The chemical problem at this site is how to cover a greasy helix face while also satisfying the backbone NH and carbonyl groups of the strand beside it, which carries both hydrophobic and acidic side chains. The target is a RidA family protein from Moorena, possibly just one domain of it, and the binder is a 67-residue minibinder. Every structure and outcome here is computed, so any effect on binding is a prediction and not a measurement.

Target sequence: MGKRTLQTKQVMENLKLVLDHAGTSFEQVVMTRIFLTDFRYYQTVNDLYASYFNNRLPCRTTVGVMGLAGNGDIEIDLIVYCGD

Starting binder: DRWARLAEGLRVRTPSGEVRFPPRPDSDPSRDRVELPPAPELGIERLILSRDAAGRPYIEIRAYSLN

Here is the predicted structure of the unmutated complex.
């Protein structure tokens, strides 16, 4: 399993833990922003990200950037409703 | 009620232990926005609890890859 695959899975699993404990889920995400320092891995990140959603994907912006804080490789931002 | 619970903070159980997001001391739930501290061990840089104009609670999260 390649490094970007592991990094993406780790980010998504940690997001899942936080959402689960907040009483919500990926199905309540209304917007996602993904930032990559190396766009060659776009498809790998996209496929893993999409695998966490069951119905439809939320609106998303994905861009390549020159760098991320802390020398990170991947940033994922979410806006998530906390249900009814 | 869910807003009030989340505004008191969040505790997340992981395989390696519990990660806490206690409310910041300067948080004011009456202002419809409460920021919780970052959790580097989960790659969470920012976690904000908010309400929209209709009063519905939502979360803004910023997460980074870990190494």
């Amino acid at each position: 399993m390649g490094k970007r695959t592991l990094q993406t899975k780790q980010v998504m699993e940690n997001l899942k833990l936080v959402l689960d404990h907040a009483g919500t889920s990926f199905e309540q995400v209304v917007m996602t922003r993904i930032f990559l320092t190396d766009f060659r891995y776009y498809q790998t990140v996209n496929d893993l990200y999409a695998s966490y959603f069951n119905n439809r994907l939320p609106c998303r912006t994905t861009v390549g950037v020159m760098g991320l804080a802390g020398n990170g490789d991947i940033e994922i931002d979410l806006i998530v409703y906390c249900g009814d | 009620d869910r807003w009030a619970r989340l505004a008191e903070g969040l505790r997340v159980r992981t395989p390696s232990g519990e990660v806490r997001f206690p409310p910041r001391p300067d948080s004011d739930p009456s202002r419809d926005r409460v920021e919780l501290p970052p959790a580097p061990e989960l790659g969470i840089e920012r976690l904000i609890l908010s309400r929209d104009a209709a009063g519905r609670p939502y979360i803004e999260i910023r997460a980074y890859s870990l190494n």

In the starting model, the binder's fifth strand and its flanking residues, from Pro57 to Ser65, pair backbone to backbone with the target stretch from Ile74 to Cys82. Binder Leu6, Leu10, Val12, Ile44, Ile61 and Ala63 cover the target helix between Leu15 and Ala22, while binder Arg62 forms salt bridges with target Glu75 and Asp77. Each mutant is made from and compared with the best design so far, which I call the template. All changes are in the binder.

The first mutant, Leu66Glu, is level with the template by the score. Leu66 sits in the C-terminal loop against target Gln10, whereas the glutamate only grazes Gln7 and Gln10. Small contacts come and go elsewhere, and the leucine's packing on this polar patch seems to be worth little.

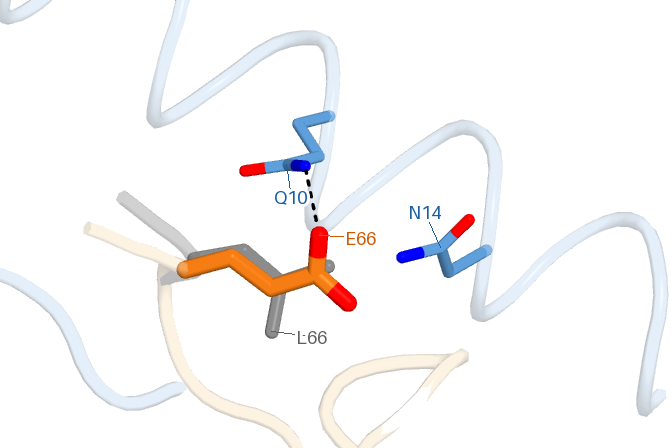
Leu66Glu near target Gln10 and Asn14, with the old side chain in gray, the new one in orange and target residues in blue. Throughout, dashed lines are the polar contacts of just the one model drawn; some don't hold up in repeat predictions, and the text doesn't count them.

Leu47His, Ile61Met and Ala63Thr together underperform in silico. Position 47, in the fourth strand, only skims target Val18 as either residue. On the pairing strand, Met61 keeps the contact with target Leu15 and adds Val18 and Leu78, while Thr63 adds a hydrogen bond to the backbone of Ile76. These gains do not explain the decline. Crowding or polar groups near a greasy surface might, but no single change can be blamed.

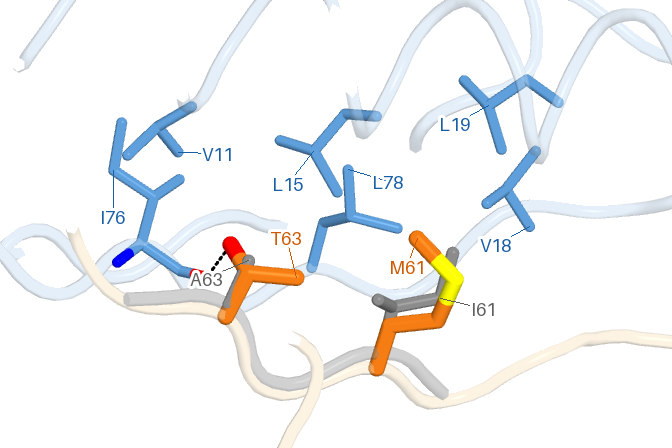
Ile61Met and Ala63Thr among target Val11, Leu15, Val18, Leu19, Ile76 and Leu78.

Combining Arg33Gln with Leu66Pro leaves the score essentially unchanged. Binder position 33, in the third strand, has no lasting contact before or after, and Pro66 rests on target Gln10 as the leucine does. Neighbouring Ser65 loses its hydrogen bonds to the backbone of target Asp73 and Ile74, perhaps because proline restricts the residue before it, but at no evident cost.

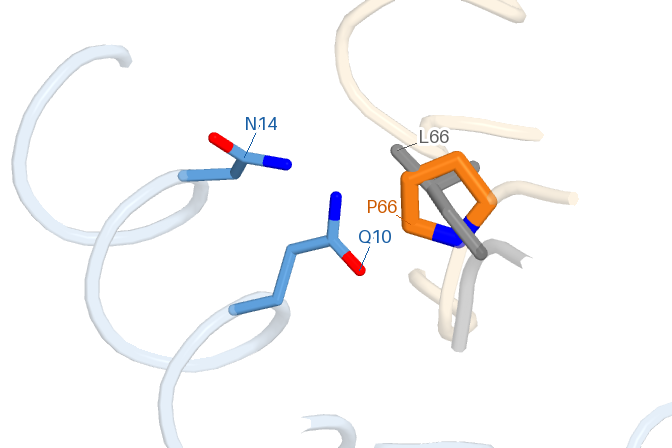
Leu66Pro beside target Gln10 and Asn14.

Val12Ile with Leu66Pro also ties with the template. In the first strand, Ile12 covers the same target residues as valine, Leu17, Val18 and His21, so its extra carbon reaches nothing new. Pro66 now has no persistent contact, binder Leu10 and Arg13 let go of target His21, and Ser65 loses its bond to Asp73. The model appears to tolerate some loosening at these edges.

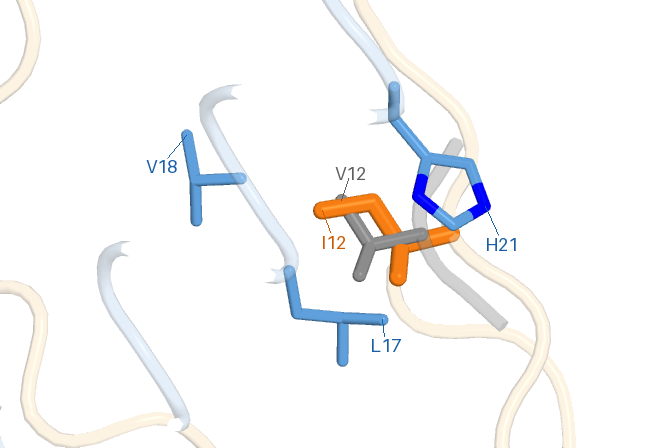
Val12Ile against target Leu17, Val18 and His21.

Arg11Glu makes no appreciable difference in silico. This first-strand position only brushes target His21 with either side chain. Since reversing the charge does so little, the arginine is probably not supplying a useful electrostatic interaction.

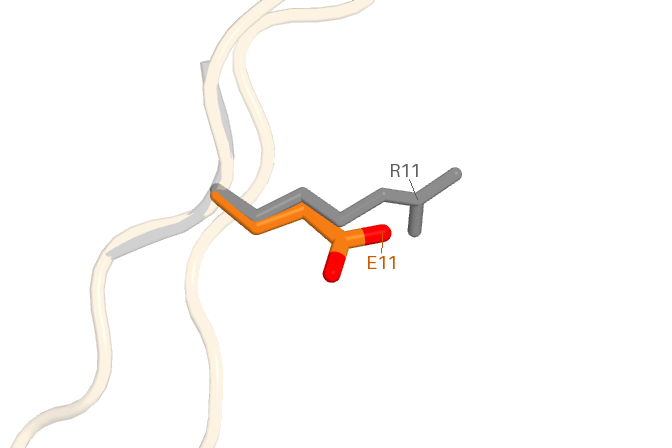
Arg11Glu, with no target residue close enough to draw.

Ile59Leu is superior by the score and becomes the template. Ile59 lies in the pairing strand, where it hydrogen-bonds backbone to backbone with target Val80 and packs against Cys82. Leucine keeps both interactions and also packs against Val80, although binder Leu10 slips off target His21. The two side chains are isomers, so the likely explanation is shape: branching one carbon farther from the backbone seems to fit this hydrophobic spot better.

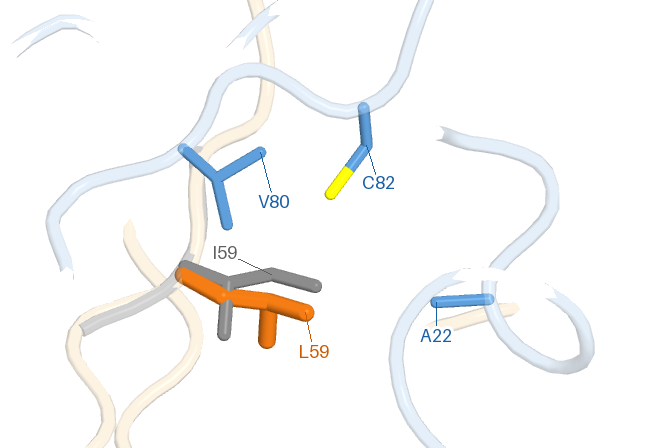
Ile59Leu beside target Ala22, Val80 and Cys82.

On the new template, Arg11Phe underperforms in silico. Like arginine, the phenylalanine hardly meets target His21, and some distance away binder Tyr64 loses a hydrogen bond to target Glu75. The local contacts offer no clear explanation, though a large hydrophobic ring with nothing to bury itself against is a plausible liability.

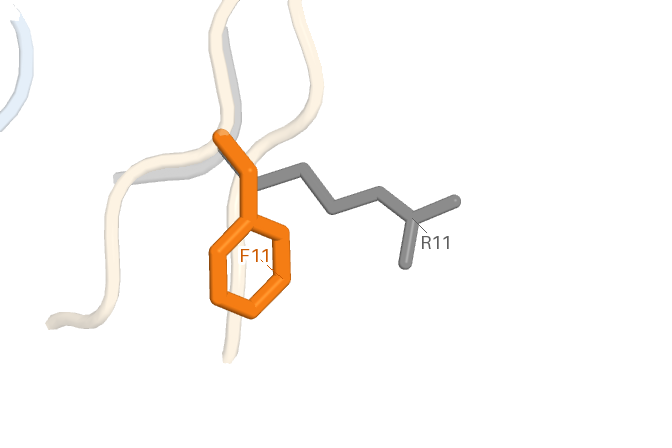
Arg11Phe, with no target residue near enough to show.

With Arg11Ser, the score stays about where it is. Serine has the same marginal contact with target His21. Taken with the glutamate and phenylalanine results, this suggests that position 11 accepts polar residues of different size and charge more readily than an aromatic one.

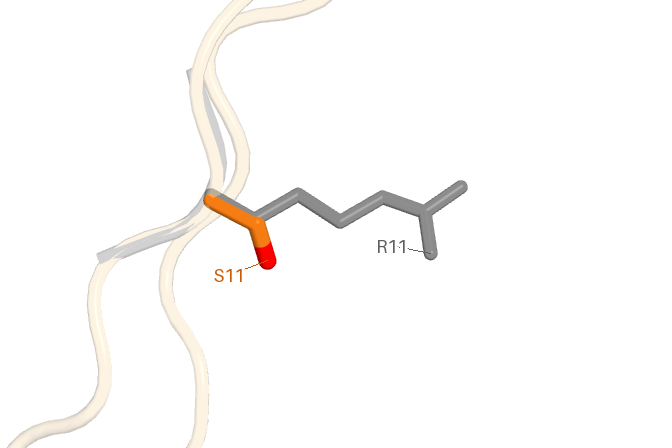
Arg11Ser, shown without target residues because none lies close enough.

The mutant carrying Val12Ser and Tyr58Asp is far inferior by the score. Ser12 gives up the valine's packing on target Leu17, Val18 and His21, and binder Arg13 loses its backbone hydrogen bond to His21. On the pairing strand, Asp58 only skirts the surface where tyrosine lies across target Ile79 and Tyr81. Gains elsewhere, including a salt bridge from binder Glu60 to target Arg33, do not compensate. Stripping nonpolar cover from both helix and strand probably causes the drop, but the two shares cannot be separated.

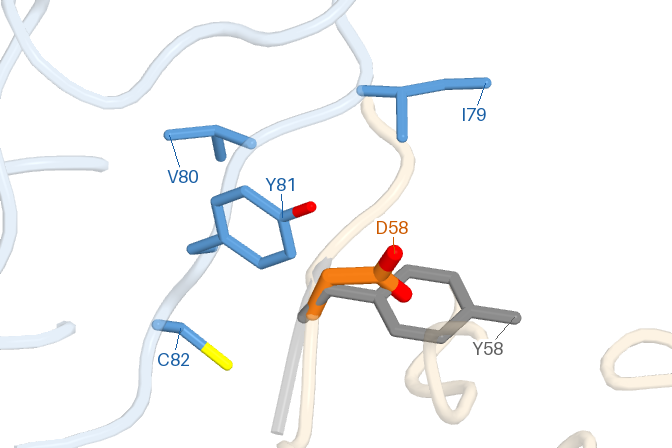
Tyr58Asp next to target Ile79, Val80, Tyr81 and Cys82.

Arg56Lys performs on a par with the template. Both residues, near the start of the pairing strand, lean on target Tyr81. Each offers an aliphatic stem and a positive tip, so the guanidinium group itself appears unnecessary.

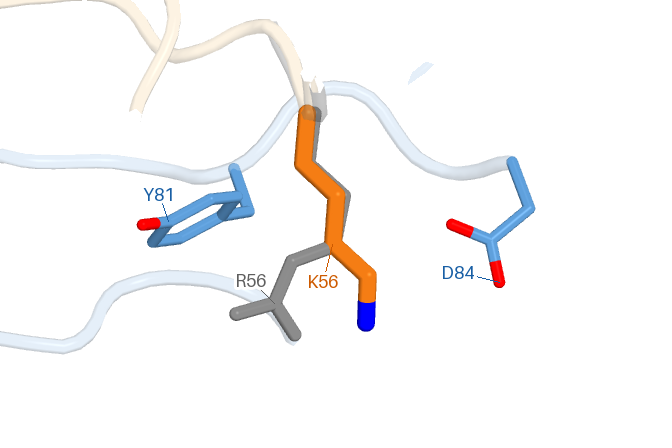
Arg56Lys near target Tyr81 and Asp84.

Leu10Gly plus Arg62Ile comes out about even in silico. Glycine removes the first strand's contact with target Ala22. Ile62 still packs against target Glu75 and Asp77 but cannot form the arginine's salt bridge to Glu75. Binder Leu6 also leaves Cys82, and Arg13 loses its bond to His21. Exposed salt bridges often contribute little because water competes for the charges, which may apply here, although the two changes could also be offsetting each other.

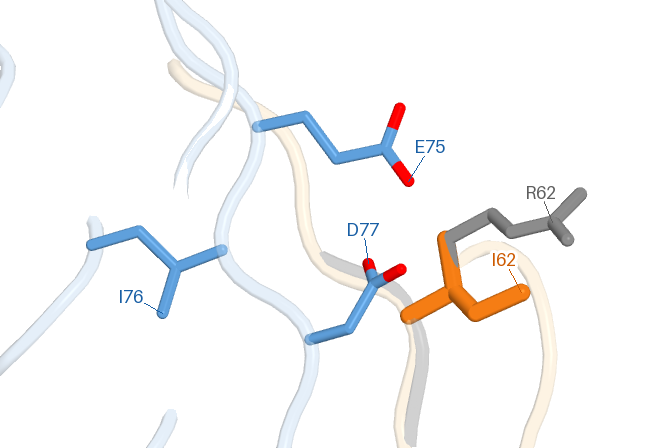
Arg62Ile over target Glu75, Ile76 and Asp77.

Arg2Tyr, Arg11Gln and Asp52Phe give a mutant that is inferior by the score. In the binder's helix, Tyr2 trades the arginine's hydrogen bond to the backbone of target Cys82 for one to Ala22, and packs on Cys82 and Gly83. Gln11 remains peripheral. Phe52, in the fourth strand, loses the aspartate's hydrogen bond and packing with target Tyr81. Binder Leu6 and Leu59 both come off Cys82, so despite new contacts elsewhere, a disturbed fit around the end of the target strand is a reasonable guess.

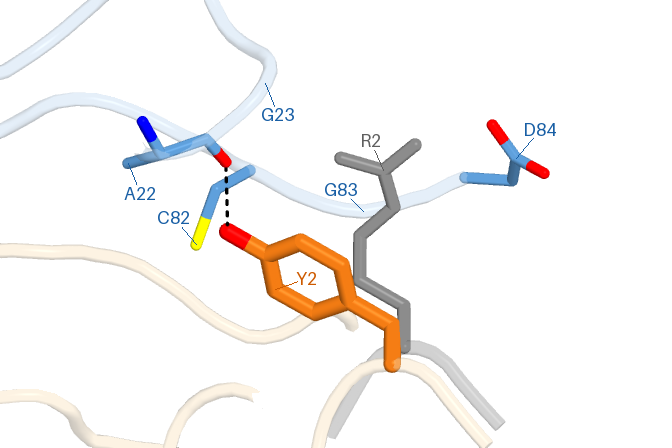
Arg2Tyr among target Ala22, Gly23, Cys82, Gly83 and Asp84.

Gly43Leu together with Pro57Ile outperforms the template in silico, and both changes carry forward. Gly43, in the fourth strand, has no steady contact, whereas leucine reaches target Gln10. Ile57 keeps the proline's backbone bond to target Cys82, adds one to Gly83, and extends the packing to Gly83 and Asp84. Unlike proline, isoleucine has a backbone NH and favors strands, which may help lengthen the pairing. Binder Leu47 and Ile61 also settle onto target Val18, and the backbone of Leu66 bonds to Gln7, while Asp52 leaves Tyr81 and Leu6 leaves Cys82. Either change could be responsible for the gain.

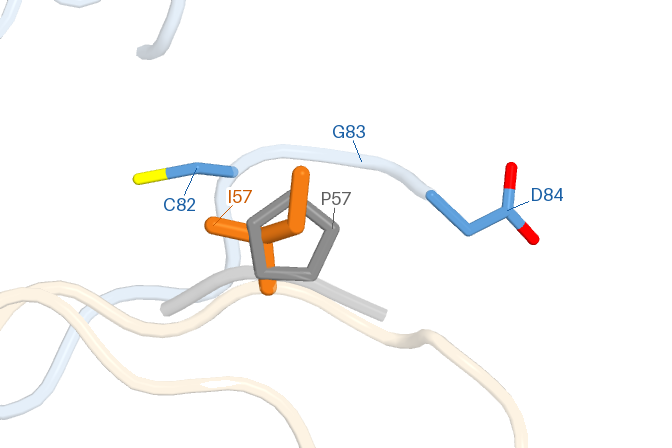
Pro57Ile alongside target Cys82, Gly83 and Asp84.

Arg11Pro, Ile57Pro and Leu66Arg underperform by a wide margin. Restoring Pro57 removes the backbone bond to target Gly83 and the packing on Asp84. Pro11 gains a backbone bond to His21, and Arg66 keeps the one to Gln7. Binder Asp52 returns to Tyr81, but Val12 loses target Leu17, and Leu47 and Ile61 lose Val18. The result is consistent with isoleucine being useful at 57, yet a proline in the first strand could do its own damage.

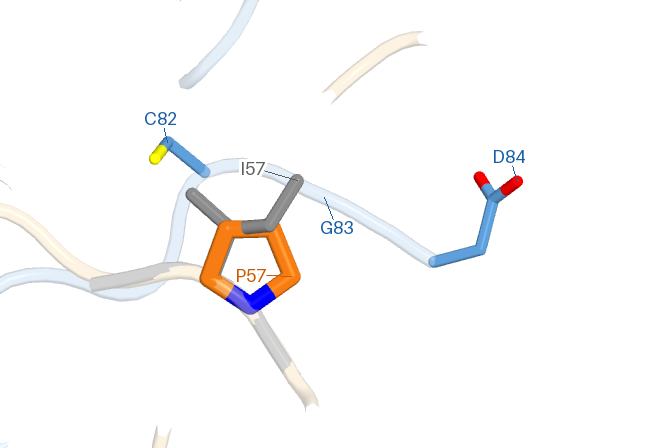
Ile57Pro by target Cys82, Gly83 and Asp84.

By the score, Arg2Gly with Leu47Lys is also greatly inferior. Glycine abandons the arginine's hydrogen bond to the backbone of target Cys82 and its packing on Gly83, and may weaken the binder's helix. Lys47 loses the leucine's contact with target Val18, a nonpolar surface poorly suited to a charge. Binder Ile57 also stops packing on Gly83, and Arg13 loses its bond to His21. Either change, or both, could account for the fall.

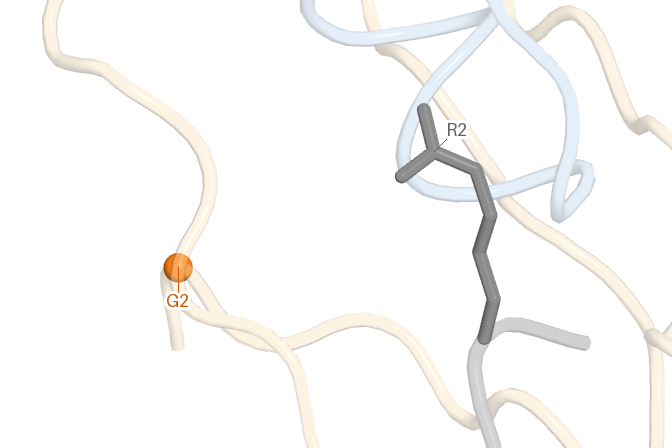
Arg2Gly, with the old binder laid onto the new pose and no target residue close enough to draw.

Asp1Ser, Ala39Ser and Leu66Glu are jointly superior by the score, so this mutant becomes the template. Loop positions 1 and 39 make no lasting target contact in either form, and Glu66 retains the backbone bond to target Gln7. The contacts do not explain the improvement. Leu66Glu alone is neutral on the starting design, so it cannot simply be given the credit.

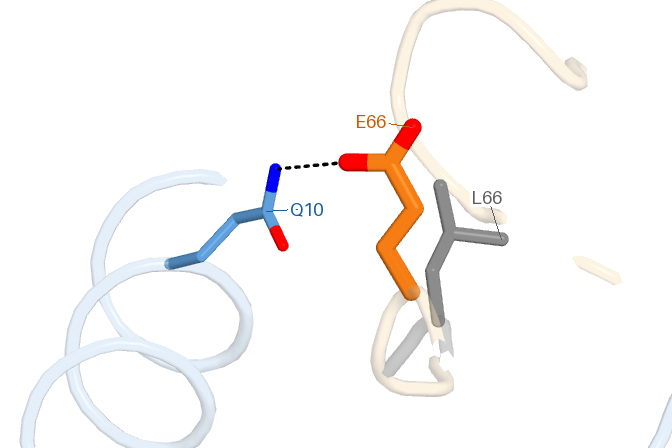
Leu66Glu next to target Gln10.

The combination of Leu6Phe, Ile44Met and Ile61His underperforms heavily in silico. Each new side chain keeps its old partners and reaches further: Phe6 adds target Cys82 to Ala22, Met44 adds Leu15 to Val18, and His61 adds Leu19 to Leu15, Val18 and Leu78. However, binder Glu60 ends up near the like-charged target Asp77, Arg2 loses its bond to Gly23, and Ser65 stops packing on Ile74. Burying a polar imidazole among aliphatic residues is a likely cost, although crowding from the other changes may matter too.

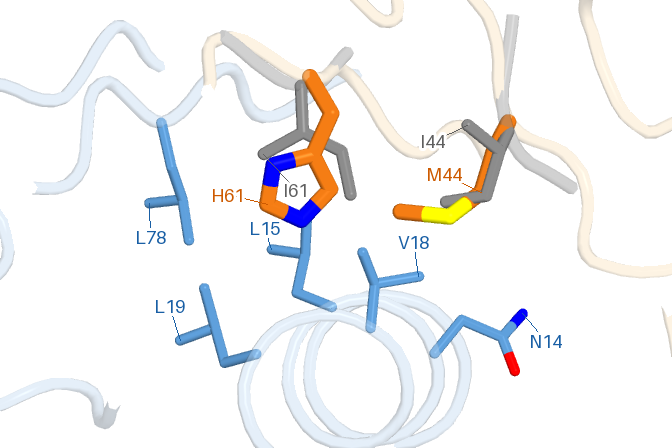
Ile61His and Ile44Met among target Asn14, Leu15, Val18, Leu19 and Leu78.

The best design overall carries Asp1Ser, Ala39Ser, Gly43Leu, Pro57Ile, Ile59Leu and Leu66Glu. It is far superior to the start by the score, and its interface is predicted with confidence.

Final binder: SRWARLAEGLRVRTPSGEVRFPPRPDSDPSRDRVELPPSPELLIERLILSRDAAGRIYLEIRAYSEN

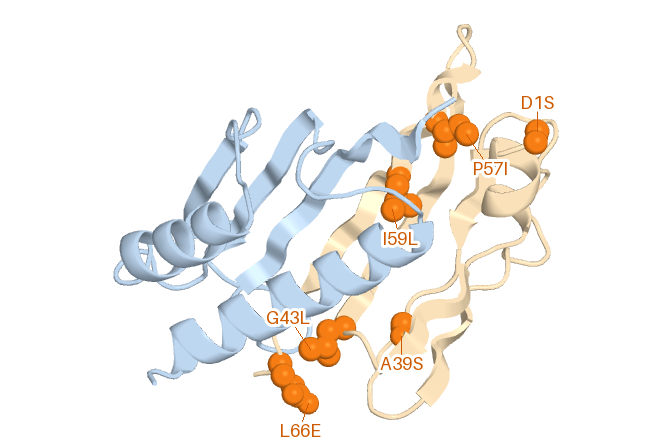
The whole final complex, with the target in pale blue, the binder in pale orange and side chains that differ from the start as orange spheres.

For this target, the predictions favor a binder strand that pairs along Ile74 to Gly83, with aliphatic side chains covering the adjacent helix. On that strand they favor isoleucine at 57, leucine at 59, Tyr58 over target Ile79 and Tyr81, Ile61 against Leu15, Val18 and Leu78, and a small Ala63. Binder Val12, Leu43, Ile44 and Leu47 supply the helix cover, and Arg2 hydrogen-bonds to the target backbone around Ala22, Gly23 and Cys82. Only the preference at 59 rests on an isolated improvement, with the rest inferred from contacts and combined changes.

The models allow more freedom at binder positions 56 and 66, apparently at 10 and 62, and at 11 if it stays polar. They argue against phenylalanine at 11 and, less directly, against proline at 57, removing the Arg2 side chain, or putting polar residues at 12, 47, 58 and 61. Extra reach alone is not rewarded: the predictions favor side chains whose shape and polarity match the surface they cover.